The target was the plasmid stabilization system protein ParE from Caulobacteraceae: MPLAPLDLIYRREAVADLDNLFEYIAADRPRAAERFLLEIKRACEGLRWFPMIGRQLDPADDRVRVLTVRRRAAIKFFVHEGAVHILGISYWGRDLAAFFEGRQP

The starting design was a 64-residue minibinder: MSLSDEEKIEELAIFIKLMAQSLKQEVKEIMSKKEGNPEEAIREVVELFAQYLPKFEEFLKNLL

Here is the predicted structure of the unmutated complex.
């Protein structure tokens, strides 16, 4: 049973998703954008301790999971060799499967 | 990075929230798999909590 938290790796596409989400919200509400991105980043940090939280995204690939934050964002991730890889971050109202299409482990 | 006592309490609160979410998910899975066998379900839930205690201790060592 692992006692140490996993490493956390943001894939390049997930970094872009965070930037785009920030810009989208911050256009009108910059402080709310800051708080929400902080909440998302804290949830990602929590995955280091509890990588089995969330649900399976694709029935064909049981390694990829999704964690929802405040019913507004979805974090797509997978665990590989002691690290949590953040594959992408989607904003509420998007088709999660379509939005994350092609973002494989 | 040195955290204030207030910041440490906030980090602990966040960790506890996520731990509870993780535990809830795993307990639901146990209850589903062990439907009709409450003694085995109880034993597995107790074993699950025992696995989480060392994680909590390790978190506290890193935080404090």
């Amino acid at each position: 049973m692992p006692l140490a938290p996993l490493d956390l790796i943001y894939r390049r596409e997930a970094v872009a998703d965070l930037d785009n989400l920030f810009e989208y919200i911050a256009a009108d509400r910059p402080r709310a954008a800051e708080r929400f991105l902080l909440e998302i980043k804290r949830a990602c940090e929590g995955l280091r301790w509890f990588p089995m939280i969330g649900r399976q995204l694709d029935p064909a690939d049981d390694r990829v999971r999704v964690l929802t934050v405040r019913r507004r964002a979805a974090i797509k991730f997978f665990v590989h060799e002691g690290a949590v890889h953040i594959l992408g971050i989607s904003y509420w109202g998007r088709d999660l499967a379509a939005f994350f299409e092609g973002r494989q482990p | 990075m040195s955290l204030s006592d207030e910041e440490k309490i906030e980090e602990l609160a966040i960790f506890i929230k996520l731990m509870a979410q993780s535990l809830k998910q795993e307990v639901k899975e146990i209850m589903s798999k062990k439907e009709g066998n409450p003694e085995e379900a109880i034993r597995e839930v107790v074993e699950l909590f025992a696995q989480y205690l060392p994680k909590f201790e390790e978190f506290l060592k890193n935080l404090l």

The site on ParE included a helix carrying Glu39, Arg42, Ala43, Gly46, Arg48 and Trp49, followed by a loop with Phe50, Met52, Ile53 and Gly54. Nearby lay the N-terminal Leu3, Ala4 and Pro5, and the strand residues Arg65 and Leu67. All structures and binding effects here were computed, not measured. Each mutant was made from the baseline, meaning the best design up to that point.

M19W + S22I, both in binder helix 1, was predicted to diminish binding. Neither the start nor this mutant could be placed reliably on ParE, so contacts offered no explanation.

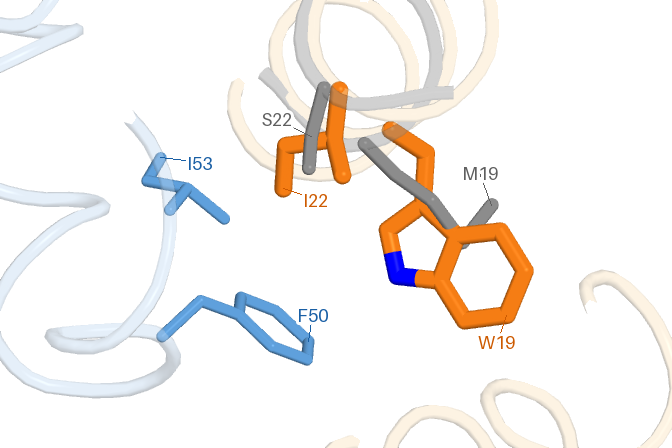
M19W and S22I near target Phe50 and Ile53, with the old binder laid onto the new pose, old side chains gray, new ones orange and target residues blue. In every panel, a dashed line is a polar contact in that particular model; the text follows the consensus of the predictions, so the two can differ.

F15D + Q25M, also in helix 1, was less likely to bind, by the model. Again there was no dependable binding geometry to interpret, and the start remained the baseline.

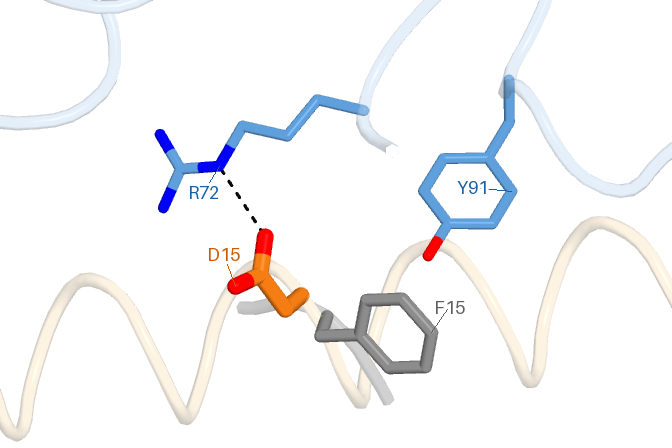
F15D near target Arg72 and Tyr91, with the old binder laid onto the new pose.

I14T + Q51N was predicted to stabilize the complex and became the baseline. The binder now took up a defined position, with Thr14 in helix 1 resting against target Arg42, while Asn51 in helix 2 made no lasting contact. A small polar side chain may suit an arginine neighbor better than isoleucine does, but neither swap was tested alone.

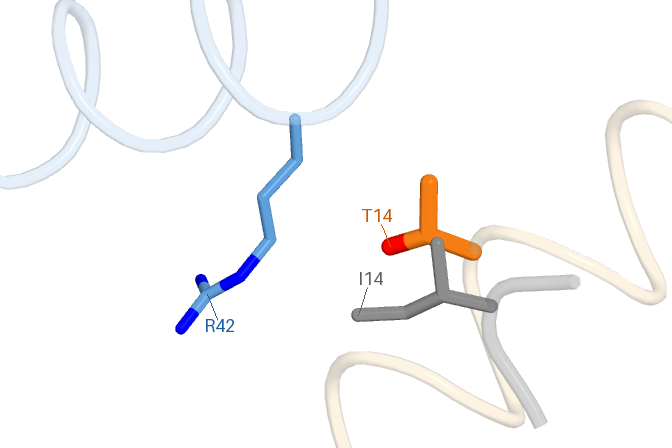
I14T beside target Arg42.

With T14I + E58K, predicted binding was reduced. Binder Thr14 had touched target Arg42, and Glu58 in helix 2 had lain against target Trp49, but the mutant had no reliable placement. Either the restored isoleucine or the charge reversal could have been responsible.

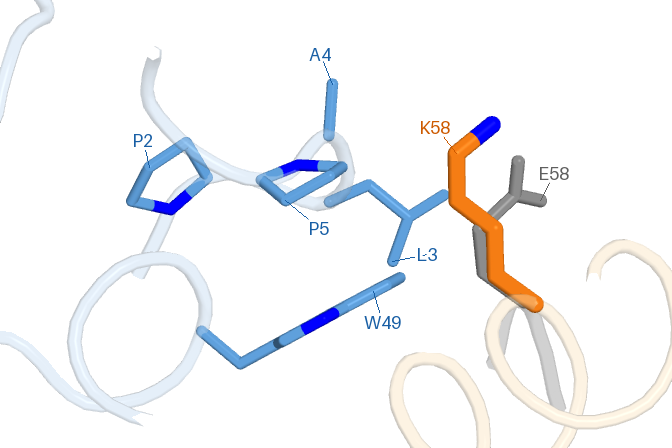
E58K with target Leu3, Ala4, Pro5 and Trp49.

E58D + F59V was predicted to destabilize the complex severely. Both helix 2 residues had leaned on target Trp49, and the model could no longer settle on a binding mode. Shortening both probably removed much of the surface that met the indole ring.

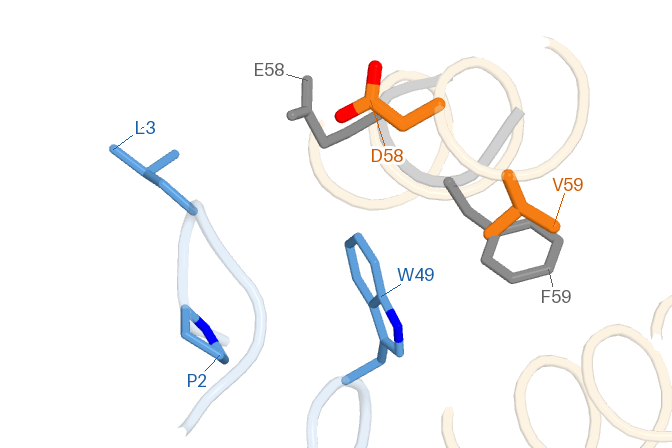
E58D and F59V with target Pro2, Leu3 and Trp49.

F59T alone was expected to give a weaker binder. Without binder Phe59 against target Trp49, the docking became uncertain. A small, polar, beta-branched residue presumably could not replace the broad face of a phenyl ring.

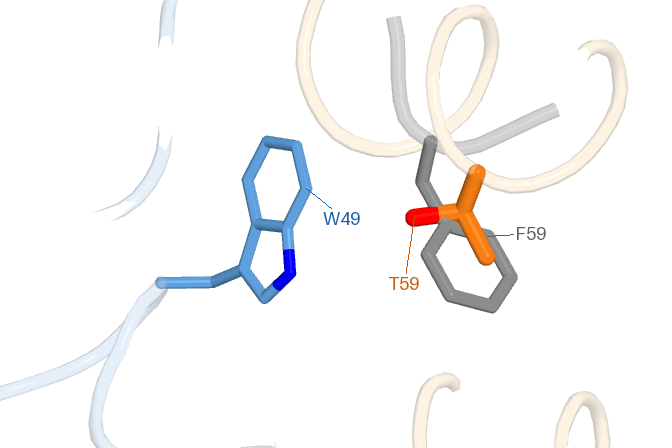
F59T beside target Trp49.

M19F + Q25N sharply reduced predicted binding. In the baseline, binder Met19 touched target Phe50, while binder Gln25 lay against target Ile53 and hydrogen-bonded to the backbone of Met52 and Gly54. The mutant gave no trustworthy arrangement. A rigid ring might have fitted poorly at 19, or the shorter amide might have fallen short of the loop.

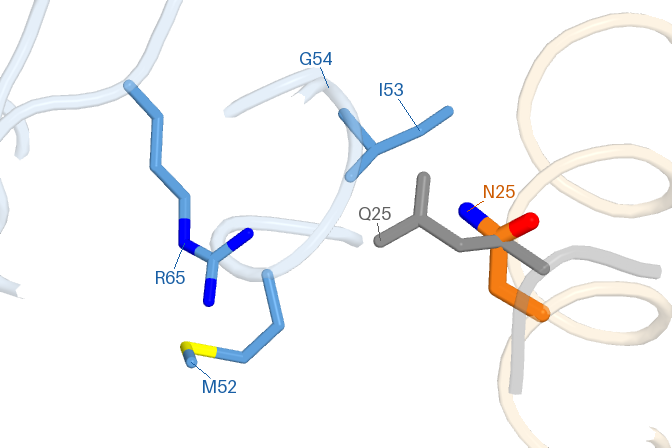
Q25N with target Met52, Ile53, Gly54 and Arg65.

K17L + Y52F was predicted to diminish binding. Lys17 in binder helix 1 had grazed target Glu39, whereas leucine found no steady partner. Position 52 in helix 2 kept its contact with target Phe50. Losing a positive charge near the glutamate was a plausible cost, though it could not be separated from losing the tyrosine hydroxyl.

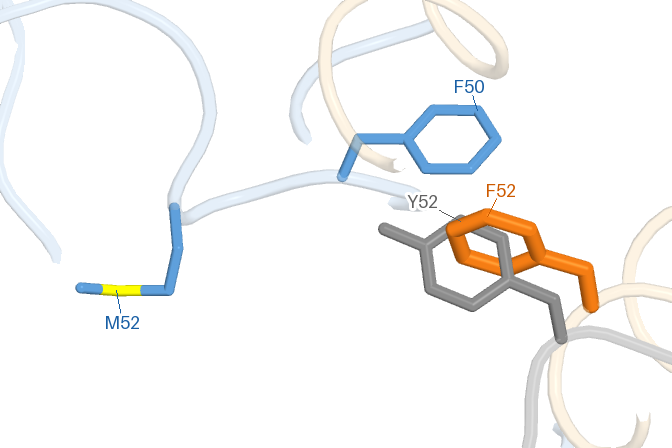
Y52F with target Phe50 and Met52.

S22T + Q25N left predicted binding about unchanged, and the baseline stayed. Binder Ser22 had sat against target Phe50 and Ile53, which threonine only brushed. Asn25 lost the glutamine's backbone hydrogen bonds, and binder Leu18 lost target Ala43. The contacts did not explain why this cost so little, but the result suggested that M19F had been the main trouble in M19F + Q25N.

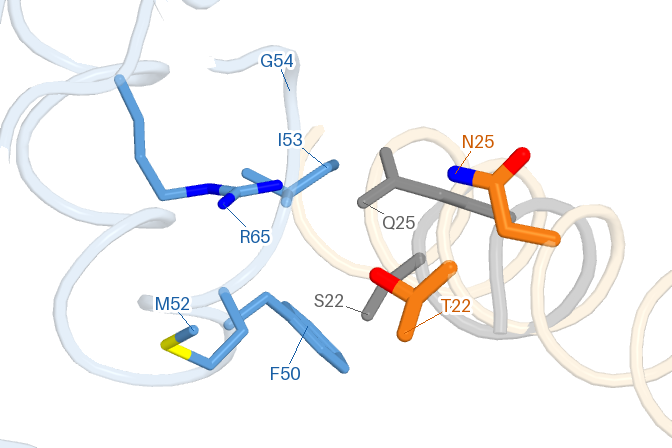
S22T and Q25N with target Phe50, Met52, Ile53 and Gly54.

F15V made the design less likely to bind, by the model. Phe15 in binder helix 1 had spanned target Trp49 and Phe50, but valine reached only Phe50. Binder Leu18 also lost target Gly46 and Phe50, and binder Gln21 lost Ile53. New contacts with target Met52 and Arg55 apparently did not make up for the thinner central packing.

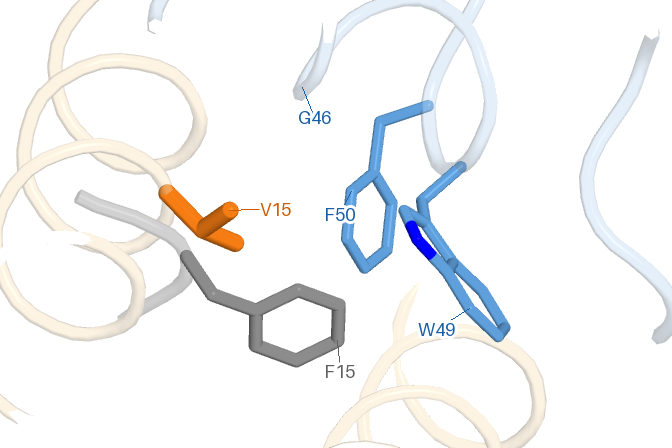
F15V with target Gly46, Trp49 and Phe50.

M19Q was expected to give a much weaker binder. With binder Met19 gone from target Phe50, no convincing complex was modelled. Glutamine is close to methionine in length, so the likely problem was putting a polar amide into a hydrophobic contact.

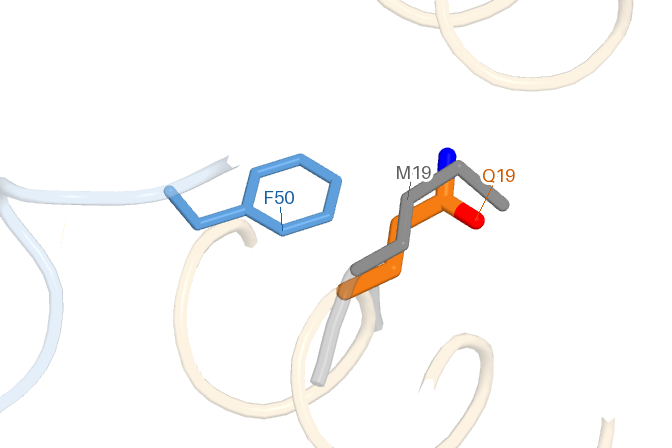
M19Q beside target Phe50.

F59L was predicted to destabilize the complex greatly. Leucine kept the position hydrophobic, yet the binder again lacked a reliable placement. Together with the valine and threonine results, this suggested that target Trp49 needed a large, flat aromatic partner here.

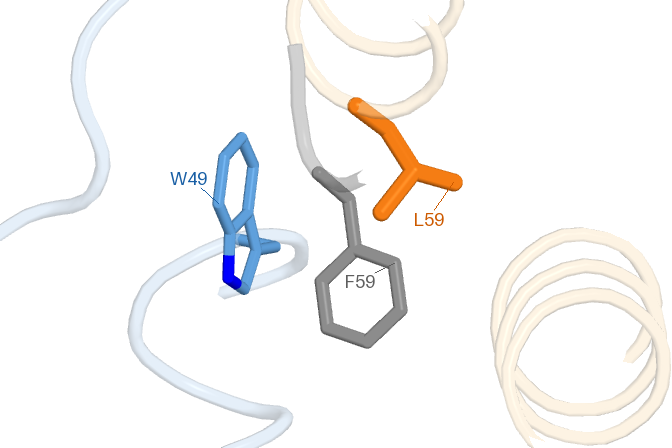
F59L beside target Trp49.

E10A + E11S was predicted to boost binding, and both helix 1 swaps were carried forward. Binder Ala10 touched target Arg42 as the glutamate had, and Ser11 gained a glancing contact with it. Removing two acids near an arginine might seem costly, but neither had formed a salt bridge to it. Smaller residues may simply have accommodated it better.

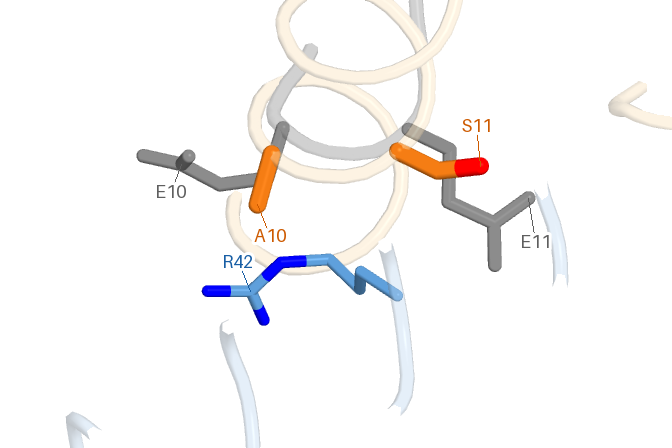
E10A and E11S beside target Arg42.

With M19R, predicted binding was greatly reduced. The binder's methionine contact with target Phe50 gave way to an undefined binding mode. As with glutamine, a polar end group, this time charged, probably suited that nonpolar spot poorly.

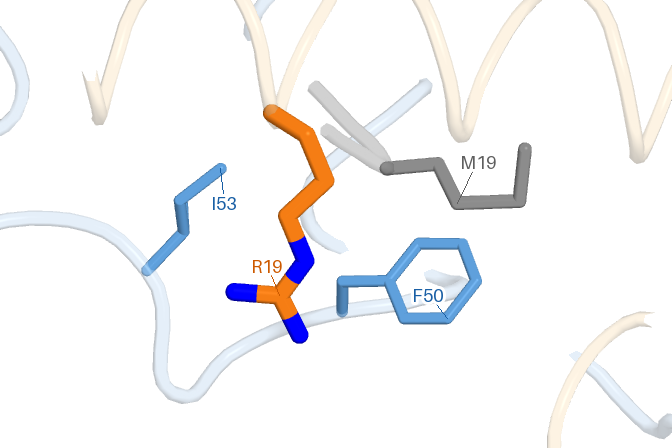
M19R with target Phe50 and Ile53.

S22F + E58M was more likely to bind, by the model, and became the baseline. Binder Phe22 kept the serine's contacts with target Phe50 and Ile53 and added Met52. Binder Met58 stayed on target Trp49 and also reached Leu3 and Ala4. Either swap could have helped by covering more hydrophobic surface, even though binder Leu18 lost target Ala43.

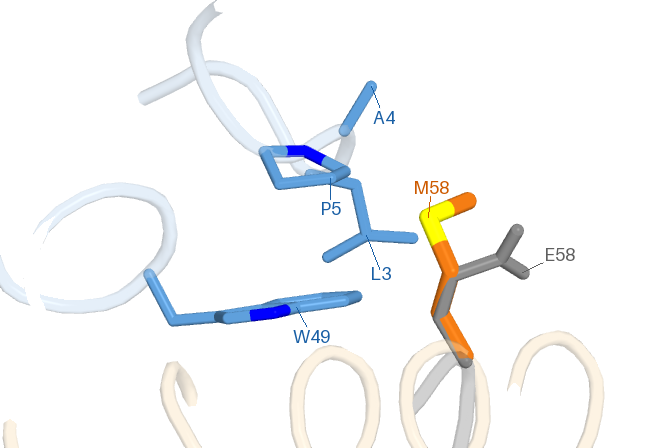
E58M with target Leu3, Ala4, Pro5 and Trp49.

Y52Q improved predicted binding and was kept. The binder's tyrosine had rested on target Phe50, which glutamine only skimmed, while binder Leu18 regained target Ala43. Removing the ring may have let the helices settle differently, but the contacts did not clearly account for the gain.

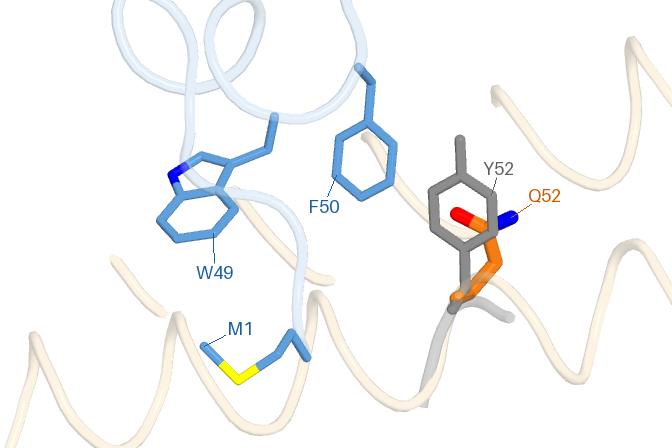
Y52Q with target Met1, Trp49 and Phe50.

F22H + E26M, both in helix 1, was predicted to destabilize the complex. Binder His22 held on to target Phe50 but lost Met52 and Ile53. Binder Met26 made only a faint contact with target Met52, where the glutamate had made no steady one. The smaller, more polar ring probably covered this hydrophobic loop less well, although the swaps were not separated.

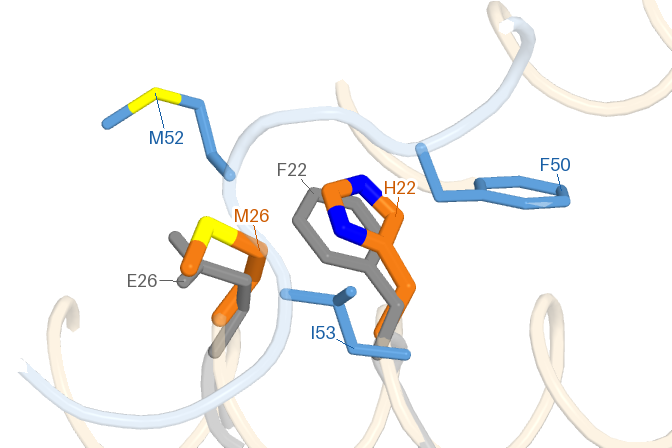
F22H and E26M with target Phe50, Met52 and Ile53.

P54I + N62R, both in helix 2, was expected to give a stronger binder and was adopted. Binder Ile54 reached target Leu3, where proline had had no steady partner. Binder Asn62 had only brushed target Trp49, whereas arginine lay against both Trp49 and Pro5. The added packing, and perhaps the removal of a proline from a helix, seemed to outweigh placing Arg62 near the like-charged target Arg48 and losing binder Leu18's contact with target Ala43.

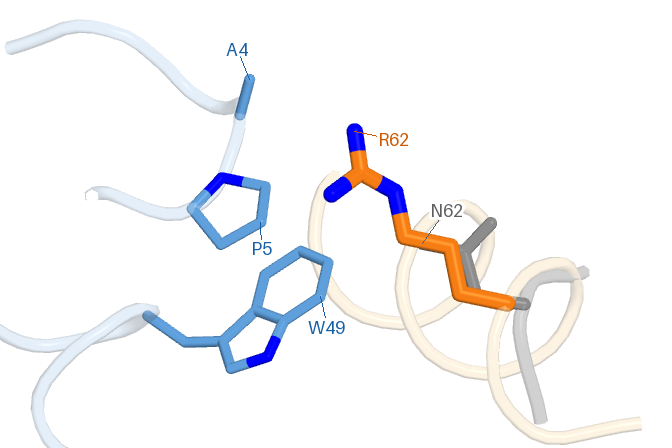
N62R with target Ala4, Pro5 and Trp49.

That mutant was the best design overall, with a confidently modelled interface and far better predicted binding than the start. It carried E10A + E11S + I14T + S22F + Q51N + Y52Q + P54I + E58M + N62R.

Its sequence was: MSLSDEEKIASLATFIKLMAQFLKQEVKEIMSKKEGNPEEAIREVVELFANQLIKFEMFLKRLL

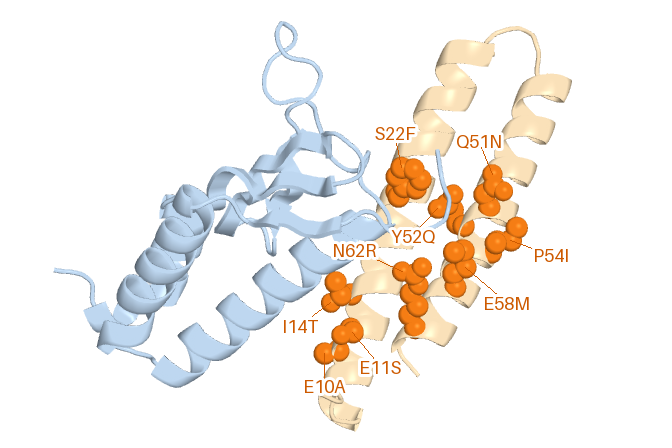
The whole final complex, with ParE pale blue, the binder pale orange and side chains that differ from the start as orange spheres.

Overall, the predictions favored a binder that surrounded target Trp49 and Phe50 with well-fitting nonpolar side chains. Single swaps gave the clearest evidence for aromatic rings at binder positions 15 and 59 and a flexible, hydrophobic methionine at 19, with Leu18 packed alongside. Paired swaps supported extending that patch with binder Phe22 over target Met52 and Ile53, and with binder Ile54, Met58 and Arg62 along the target's N-terminal loop.

At the rim, the predictions favored small, uncharged binder residues at 10, 11 and 14 around target Arg42, and glutamine over tyrosine at binder position 52. In the final model, binder Lys17 formed a salt bridge with target Glu39, and binder Gln25 hydrogen-bonded to the loop backbone, though those hydrogen bonds had appeared dispensable in one mutant. The changes to avoid, by the model, were smaller nonaromatic residues at 15 or 59, polar or charged residues at 19, and probably also bulky rings at 19 and histidine in place of Phe22.